Student: A tyrosine sits between two glutamates on a helix of the hydrogenase maturation factor HypA, our target. How does this antibody Fv meet it?

Target: MHELAVTESLLKTATEYALENDAKKVTSLNLLIGTLSGIVDDSVQFYWDMISADTICSQAKLNIERQPAKFKCQSCQTEYALDGELSPCPNCGSVNIRVIAGDEFLLQSIEIEK

Starting Fv: VH: QVQLQESGPGLVKPSETLSLTCTVSGGSSSSSLRRLGWIRQPPGKGLEWIGSIYGSELTTYNPSLKSRVTISVDTSKNQFSLKMNSMTAADTAVYYCARLRRHKSKFNNIQLLYAFDYWGQGTLVTVSS VL: QSALTQPPSVSGAPGQRVAISCTGSSANSGRSGNVHWYQQLPRTAPKLLIYGNNKRASGVPDRFSGSQSGTSASLVITGLQPEDEADYFCQSYIFFDRLTVFGTGTKVTVL

Predicted complex (target, then binder):
Amino acid sequence: MHELAVTESLLKTATEYALENDAKKVTSLNLLIGTLSGIVDDSVQFYWDMISADTICSQAKLNIERQPAKFKCQSCQTEYALDGELSPCPNCGSVNIRVIAGDEFLLQSIEIEK
Amino acid sequence: QVQLQESGPGLVKPSETLSLTCTVSGGSSSSSLRRLGWIRQPPGKGLEWIGSIYGSELTTYNPSLKSRVTISVDTSKNQFSLKMNSMTAADTAVYYCARLRRHKSKFNNIQLLYAFDYWGQGTLVTVSS
Amino acid sequence: QSALTQPPSVSGAPGQRVAISCTGSSANSGRSGNVHWYQQLPRTAPKLLIYGNNKRASGVPDRFSGSQSGTSASLVITGLQPEDEADYFCQSYIFFDRLTVFGTGTKVTVL
């Protein structure tokens, strides 16, 4: 359900920008999605294909740029990236950690056809 | 060139409803009332976004104000409006209308910027008995 | 609504360099989209200064520049001039909720 709401927001936003620019069709959406956003590419694509049909965005391509997760240990102040499962601080083993990057979601641009 | 002008009462009594209008001029005739927002600034303080309209169907509000704010457009009068219920002294501020920047596409690419590039001069609203 | 944190004030002598930081909270830390900057001269409306992290609005001198890294953005003024004395605000946008967030504001004083 989270991905459906996000995908509906994409469609609404892309449609409004396209219409304000006299577009006849939207051909691509360029997205920035953090790895910690909880947004799965295939789920967004699945819902996009369903809800964009019969709209100005029909068959528009989703181009997704992923933003890596980054954390800061609150015990030793080490900053580290995560590639895979969430883990304790690699420096001191603490579980007192804070997310400092990777929860982004943004529609950066669209491509249109006039 | 787009020009924005706020108008409305300068003084509002506590618990009453504030009603402001923003007149938009100098833009294209068909799209002048899209992508507009209300921002306020208490004297000596920072900017607080109240809400925005992005098109005929899409209005969003600051969650802390949402319960008492209504933003609307009257295309026949070329006016963008704010109503805010239950005014208190904490609502004393300069109220601005502003327009979200339209980024001209490079070829057929449209960048979504979400910045306010045209601002009205602002109108001071004082909430006092 | 989460705010973007800015230092309350910075100062510099004419000709010097000043920098203003703009840092998101953990709730806003993932908004790596565009950060915008506004200049507000005394008794005037805010004016867009920098948009899309690093692009200058029309008429803005090249001594103003912006950058963004992670949860932080920065506005830099080089060659500080007396007319640069103003309040400066950063702003971001949370796309998922369609929310606009302004920074807490920084007063720049020219000594």

Tutor: The heavy chain (HC) contacts that helix and pairs with a nearby strand, while the light chain (LC) covers a hydrophobic patch. Numbering runs sequentially along each chain. Every structure and change in binding here is computed, not measured.

Student: LC S29 grazes target D103, and LC S32 packs against E104. How does the LC S29N, S32Q mutant compare with the start, our incumbent?

Tutor: It is predicted to fall short. No reliable pose emerges, so the cost of these longer amides goes unexplained.

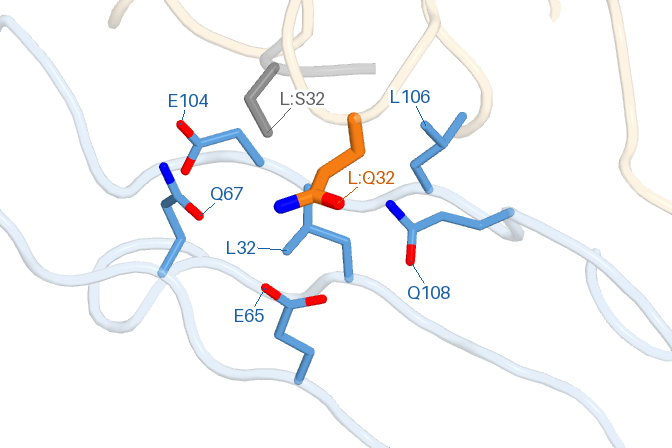
LC S32Q overlaid on the incumbent's pose near target E104 and L106, with the old side chain gray, the new orange and target residues blue. Dashes in these pictures mark polar contacts in a single prediction; some don't hold up in repeat predictions, and the text doesn't count them.

Student: HC I110 pairs backbones with target I110 and packs against it, N21 and I112. LC R31 brushes target D103 and E104, and LC G33 brushes L106. What do HC I110Q, LC R31Y and LC G33F do to binding?

Tutor: Weaken it greatly, by this estimate, leaving the pose uncertain. Glutamine may suit those isoleucines poorly, though the new rings could also interfere.

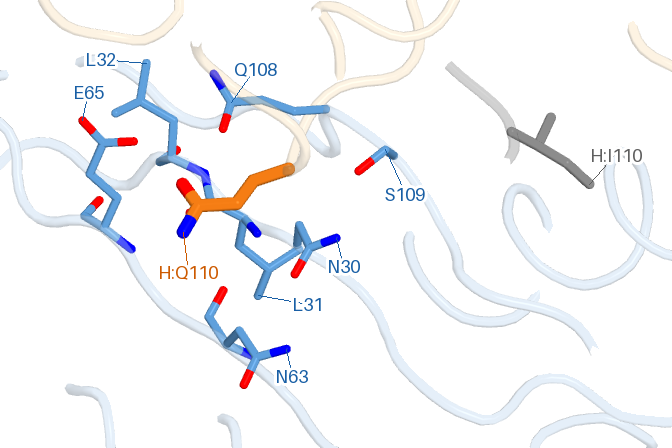
HC I110Q overlaid on the incumbent's pose near target N30, Q108 and S109.

Student: HC Y114 lightly touches target T13, Y17, L106 and L107. Would dropping HC Y114W with LC S29D mean missing a better binder?

Tutor: No, predicted binding declines, without a trustworthy pose. Tryptophan may be too bulky, or aspartate may repel target D103.

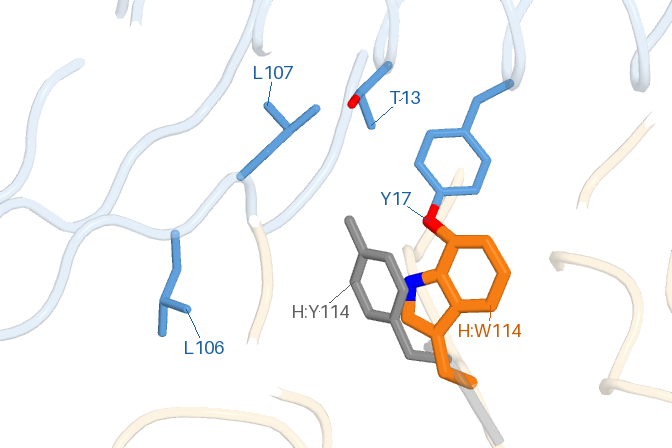
HC Y114W with target T13, Y17, L106 and L107.

Student: HC Y54 skims target E16 and E20, while HC T60 has no steady contact. Is HC Y54F with T60Y a stronger or weaker candidate?

Tutor: Stronger, the model suggests, and it becomes the incumbent. HC F54 only skims target E16 and Y17, and HC Y60 has no lasting contact, so neither explains much. The gain may be indirect: LC F96 now packs against target F105 and LC T71 bonds to I100's backbone, although HC K104 nears the like-charged target K114.

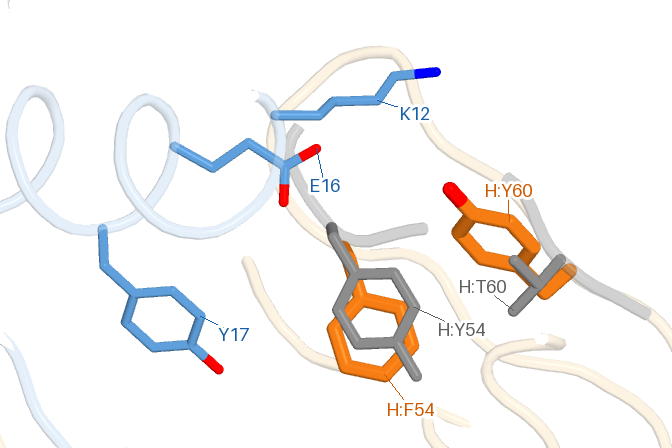
HC Y54F and T60Y with target K12, E16 and Y17.

Student: HC L113 grazes target Y17, and LC R31 grazes D103 through F105. How does HC L113S with LC R31T compare?

Tutor: It underperforms in the prediction. Neither smaller residue keeps a steady contact, and the pose shifts. HC R34 gains a salt bridge to target D22, but LC F95 leaves S9 and L10, so the originals may help position the loops.

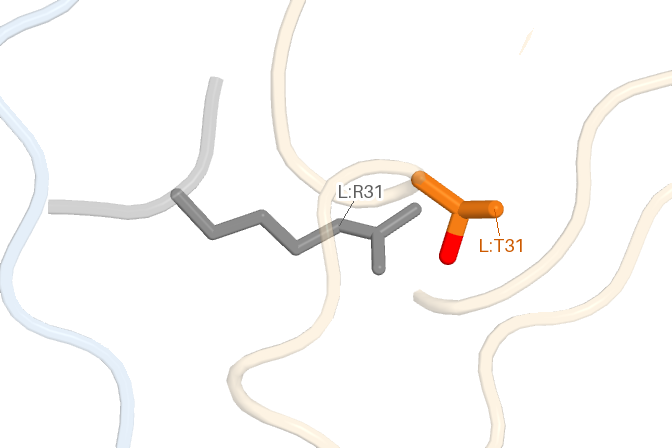
LC R31T, with the incumbent overlaid on the new pose and no target residue close enough to draw.

Student: HC Q111 brushes target Q108 and S109. In the incumbent, HC Y114 packs against target L106 and hydrogen-bonds to L107's backbone. What is your estimate for HC Q111Y with Y114F?

Tutor: Binding is expected to weaken. HC Y111 packs against target S109, but HC F114, lacking the hydroxyl, loses its hold. HC N109 and L112 also lose strand contacts, suggesting a disturbed CDR-H3.

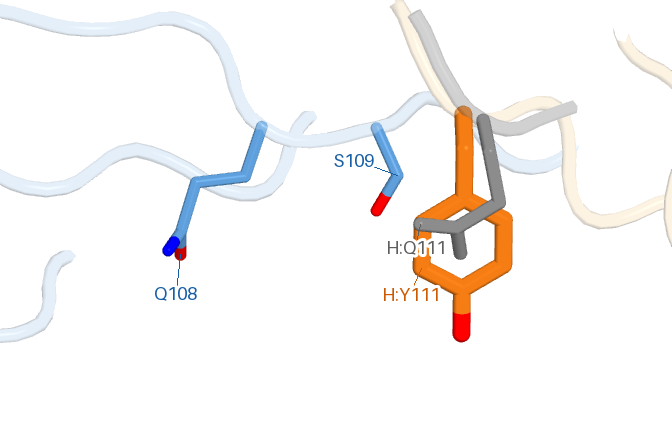
HC Q111Y with target Q108 and S109.

Student: HC L112 packs against target Y17 and L107 through S109, pairing backbones with Q108. LC F95 covers target S9, L10, T13, F105 and L107, and LC G30 grazes D103 through F105. Would I miss anything by dropping HC L112G, LC G30A and LC F95Y?

Tutor: No, computed binding falls sharply, with no dependable pose. Glycine removes a hydrophobic anchor and tyrosine brings a hydroxyl to a greasy patch; either could hurt.

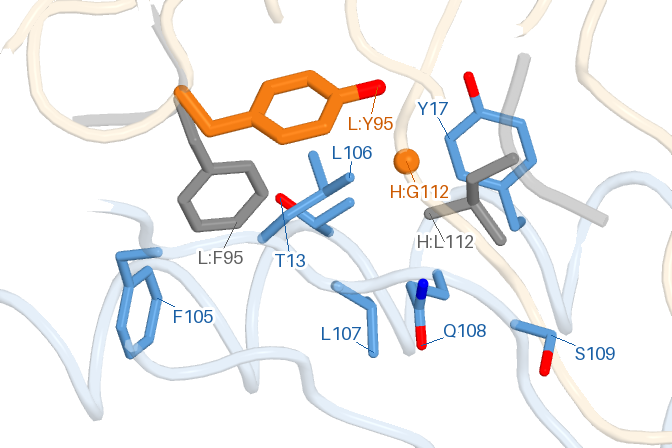
LC F95Y and HC L112G overlaid on the incumbent's pose near target Y17, F105 and L107.

Student: HC R35 packs against target Y17 and salt-bridges E20, while HC N109 hydrogen-bonds to target E111. Are HC R35I, HC N109F and LC G30D together stronger or weaker?

Tutor: Much weaker, as modelled, and the pose is unresolved. Two polar partners of glutamates turn hydrophobic, and an acid arrives near target D103 and E104. All three are plausible causes.

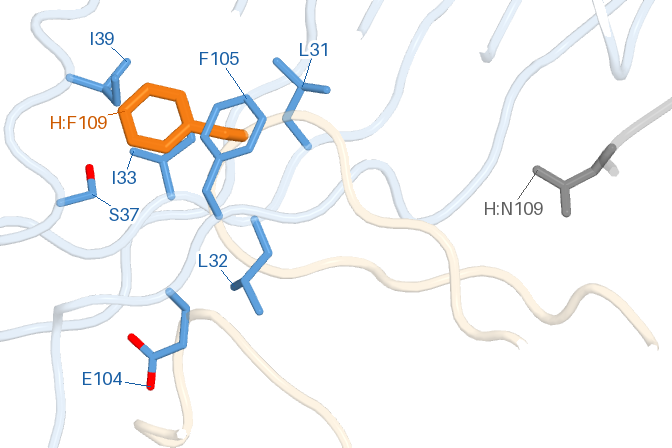
HC N109F overlaid on the incumbent's pose near target I33, I39 and F105.

Student: HC I110 lies among the target's isoleucines, with HC Q111 skimming the strand. How does HC I110R with Q111Y compare?

Tutor: It is predicted to fall far short, with no credible pose. Both polar replacements of HC I110 accompany large losses, suggesting a need for hydrophobic packing, though neither comes alone.

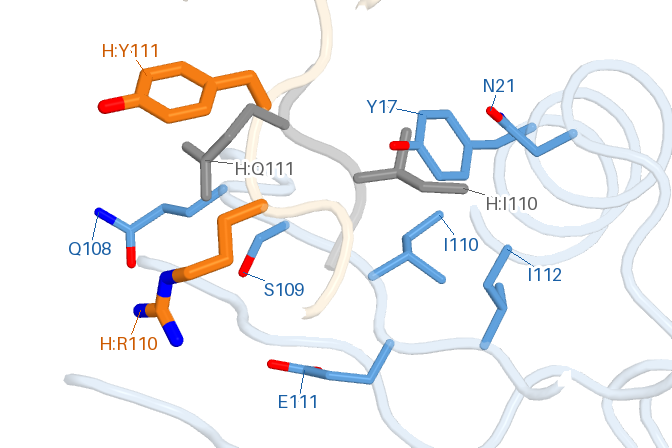
HC I110R and Q111Y overlaid on the incumbent's pose near target N21, I110 and I112.

Student: HC L58 rests against target K12 and E16, HC Y114 holds target L106 and L107, and LC R31 brushes the acidic loop. Do HC L58W, HC Y114W and LC R31K strengthen, weaken or preserve binding?

Tutor: They weaken it, by this estimate. HC W58 hydrogen-bonds to target E16 and HC W114 to Y17, while LC K31 merely grazes Q67. Those bonds apparently cannot offset losing the backbone bonds to target L107 and I100 and bringing LC R98 near the positive target K12.

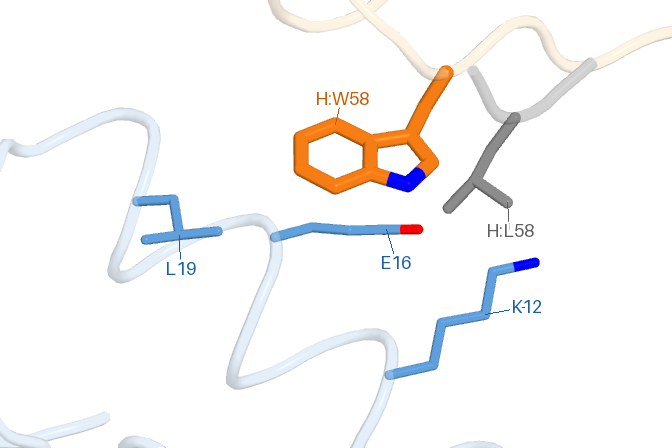
HC L58W with target K12, E16 and L19.

Student: HC S31 has no steady contact, HC N108 packs and pairs backbones with target I112, and HC L112 lies between target Y17 and the strand. Would dropping HC S31R, N108G and L112I mean missing a better binder?

Tutor: Yes, this mutant is predicted to bind better and becomes the incumbent. HC R31 salt-bridges target D22 and hydrogen-bonds to E20's backbone. HC G108 and I112 keep their backbone pairing despite losing some packing, though LC T71 loses its bond. Added charge complementarity may help, but no mutation is isolated.

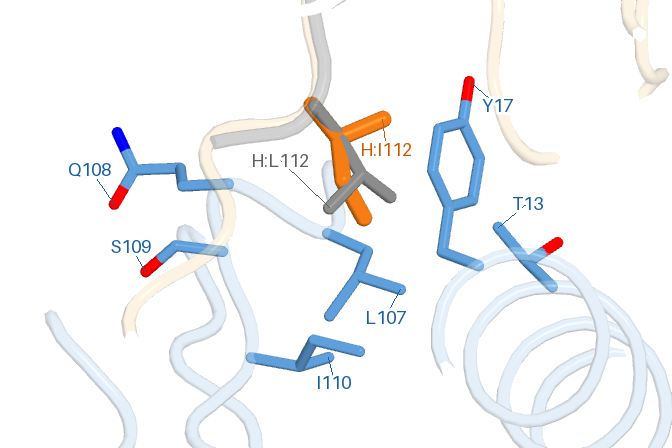
HC L112I with target Y17, L107, Q108 and S109.

Student: HC H103, in CDR-H3, makes no lasting target contact. Is HC H103Q stronger or weaker?

Tutor: Far stronger in the prediction, making it the incumbent. HC Q103 packs against target Y17, and both it and HC S105 hydrogen-bond through their backbones to N21. HC I112 adds packing on target Q108 and I110. This lone mutation earns the credit, probably because flexible glutamine lets the loop settle closer.

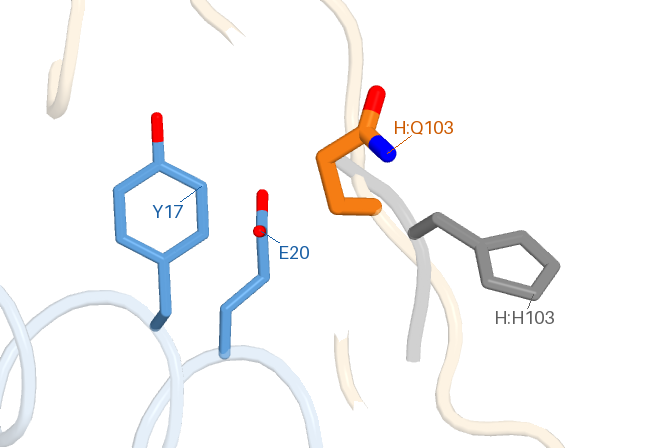
HC H103Q near target Y17 and E20, with the earlier binder overlaid on the new pose.

Student: HC R34 salt-bridges target E16, HC R35 holds target Y17 and E20, and HC L58 packs against target K12. How does HC R34F, R35H and L58T compare?

Tutor: It is expected to do far worse. HC F34 loses contact and HC H35 only packs against target E20, while HC T58 gains a hydrogen bond to K12. Losing both salt bridges, plus the backbone bonds to target N21, likely outweighs that.

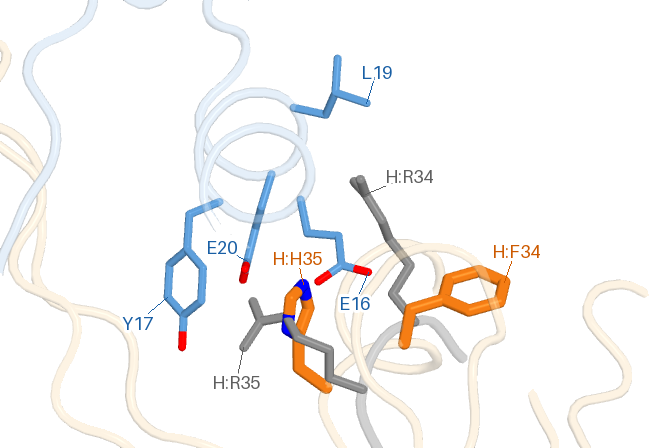
HC R35H and R34F with target E16, Y17 and E20.

Student: HC E57 just reaches target K12, and LC S32 packs against target E104. What is your estimate for HC E57R with LC S32R?

Tutor: Predicted binding weakens greatly. LC R32 gains a salt bridge to target D103, but HC R57 has no steady contact and may be repelled by K12. CDR-H3 also loses its backbone bonds to target N21, so the new bridge may come with poorer seating.

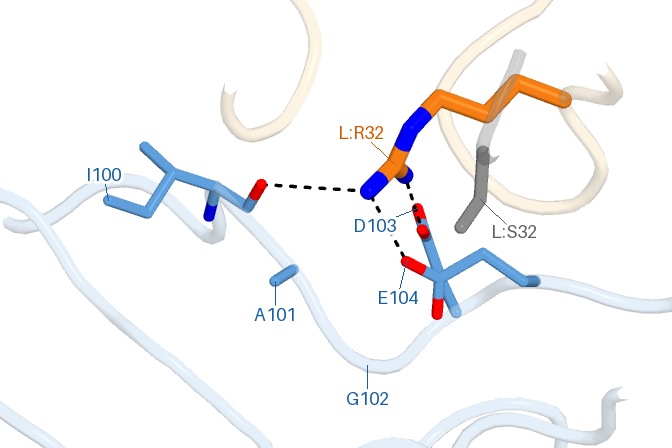
LC S32R near target D103 and E104, with the incumbent overlaid on the new pose.

Student: Which design is best overall?

Tutor: The one carrying HC S31R, Y54F, T60Y, H103Q, N108G and L112I, with LC unchanged. Its modelled interface is confident, and its predicted binding far exceeds the start's.

Final Fv: VH: QVQLQESGPGLVKPSETLSLTCTVSGGSSSRSLRRLGWIRQPPGKGLEWIGSIFGSELTYYNPSLKSRVTISVDTSKNQFSLKMNSMTAADTAVYYCARLRRQKSKFGNIQILYAFDYWGQGTLVTVSS VL: QSALTQPPSVSGAPGQRVAISCTGSSANSGRSGNVHWYQQLPRTAPKLLIYGNNKRASGVPDRFSGSQSGTSASLVITGLQPEDEADYFCQSYIFFDRLTVFGTGTKVTVL

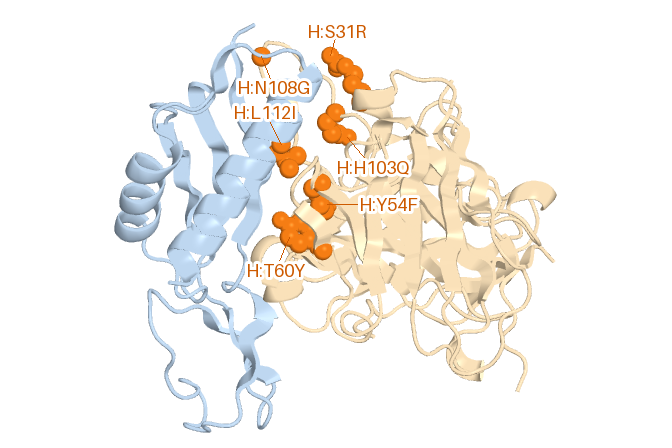
The final complex, with the target pale blue, the binder pale orange and mutated side chains as orange spheres.

Student: What does this target want from a binder?

Tutor: The predictions favor arginines at HC 31, 34 and 35, facing target D22, E16 and E20, and glutamine at HC 103 against Y17. They favor CDR-H3 backbone pairing along target Q108 to I112, with aliphatic side chains at HC 110 and 112 and asparagine at HC 109. LC F95 and F96 supply rings for the patch around target V6, L10 and F105.

They disfavor polar residues at HC 110, stripping the CDR-H1 arginines, replacing HC Y114, and the changes tried at LC 29 to 33, though all these lessons come from combined mutations. A new salt bridge or hydrogen bond seems a poor trade when existing backbone bonds are lost.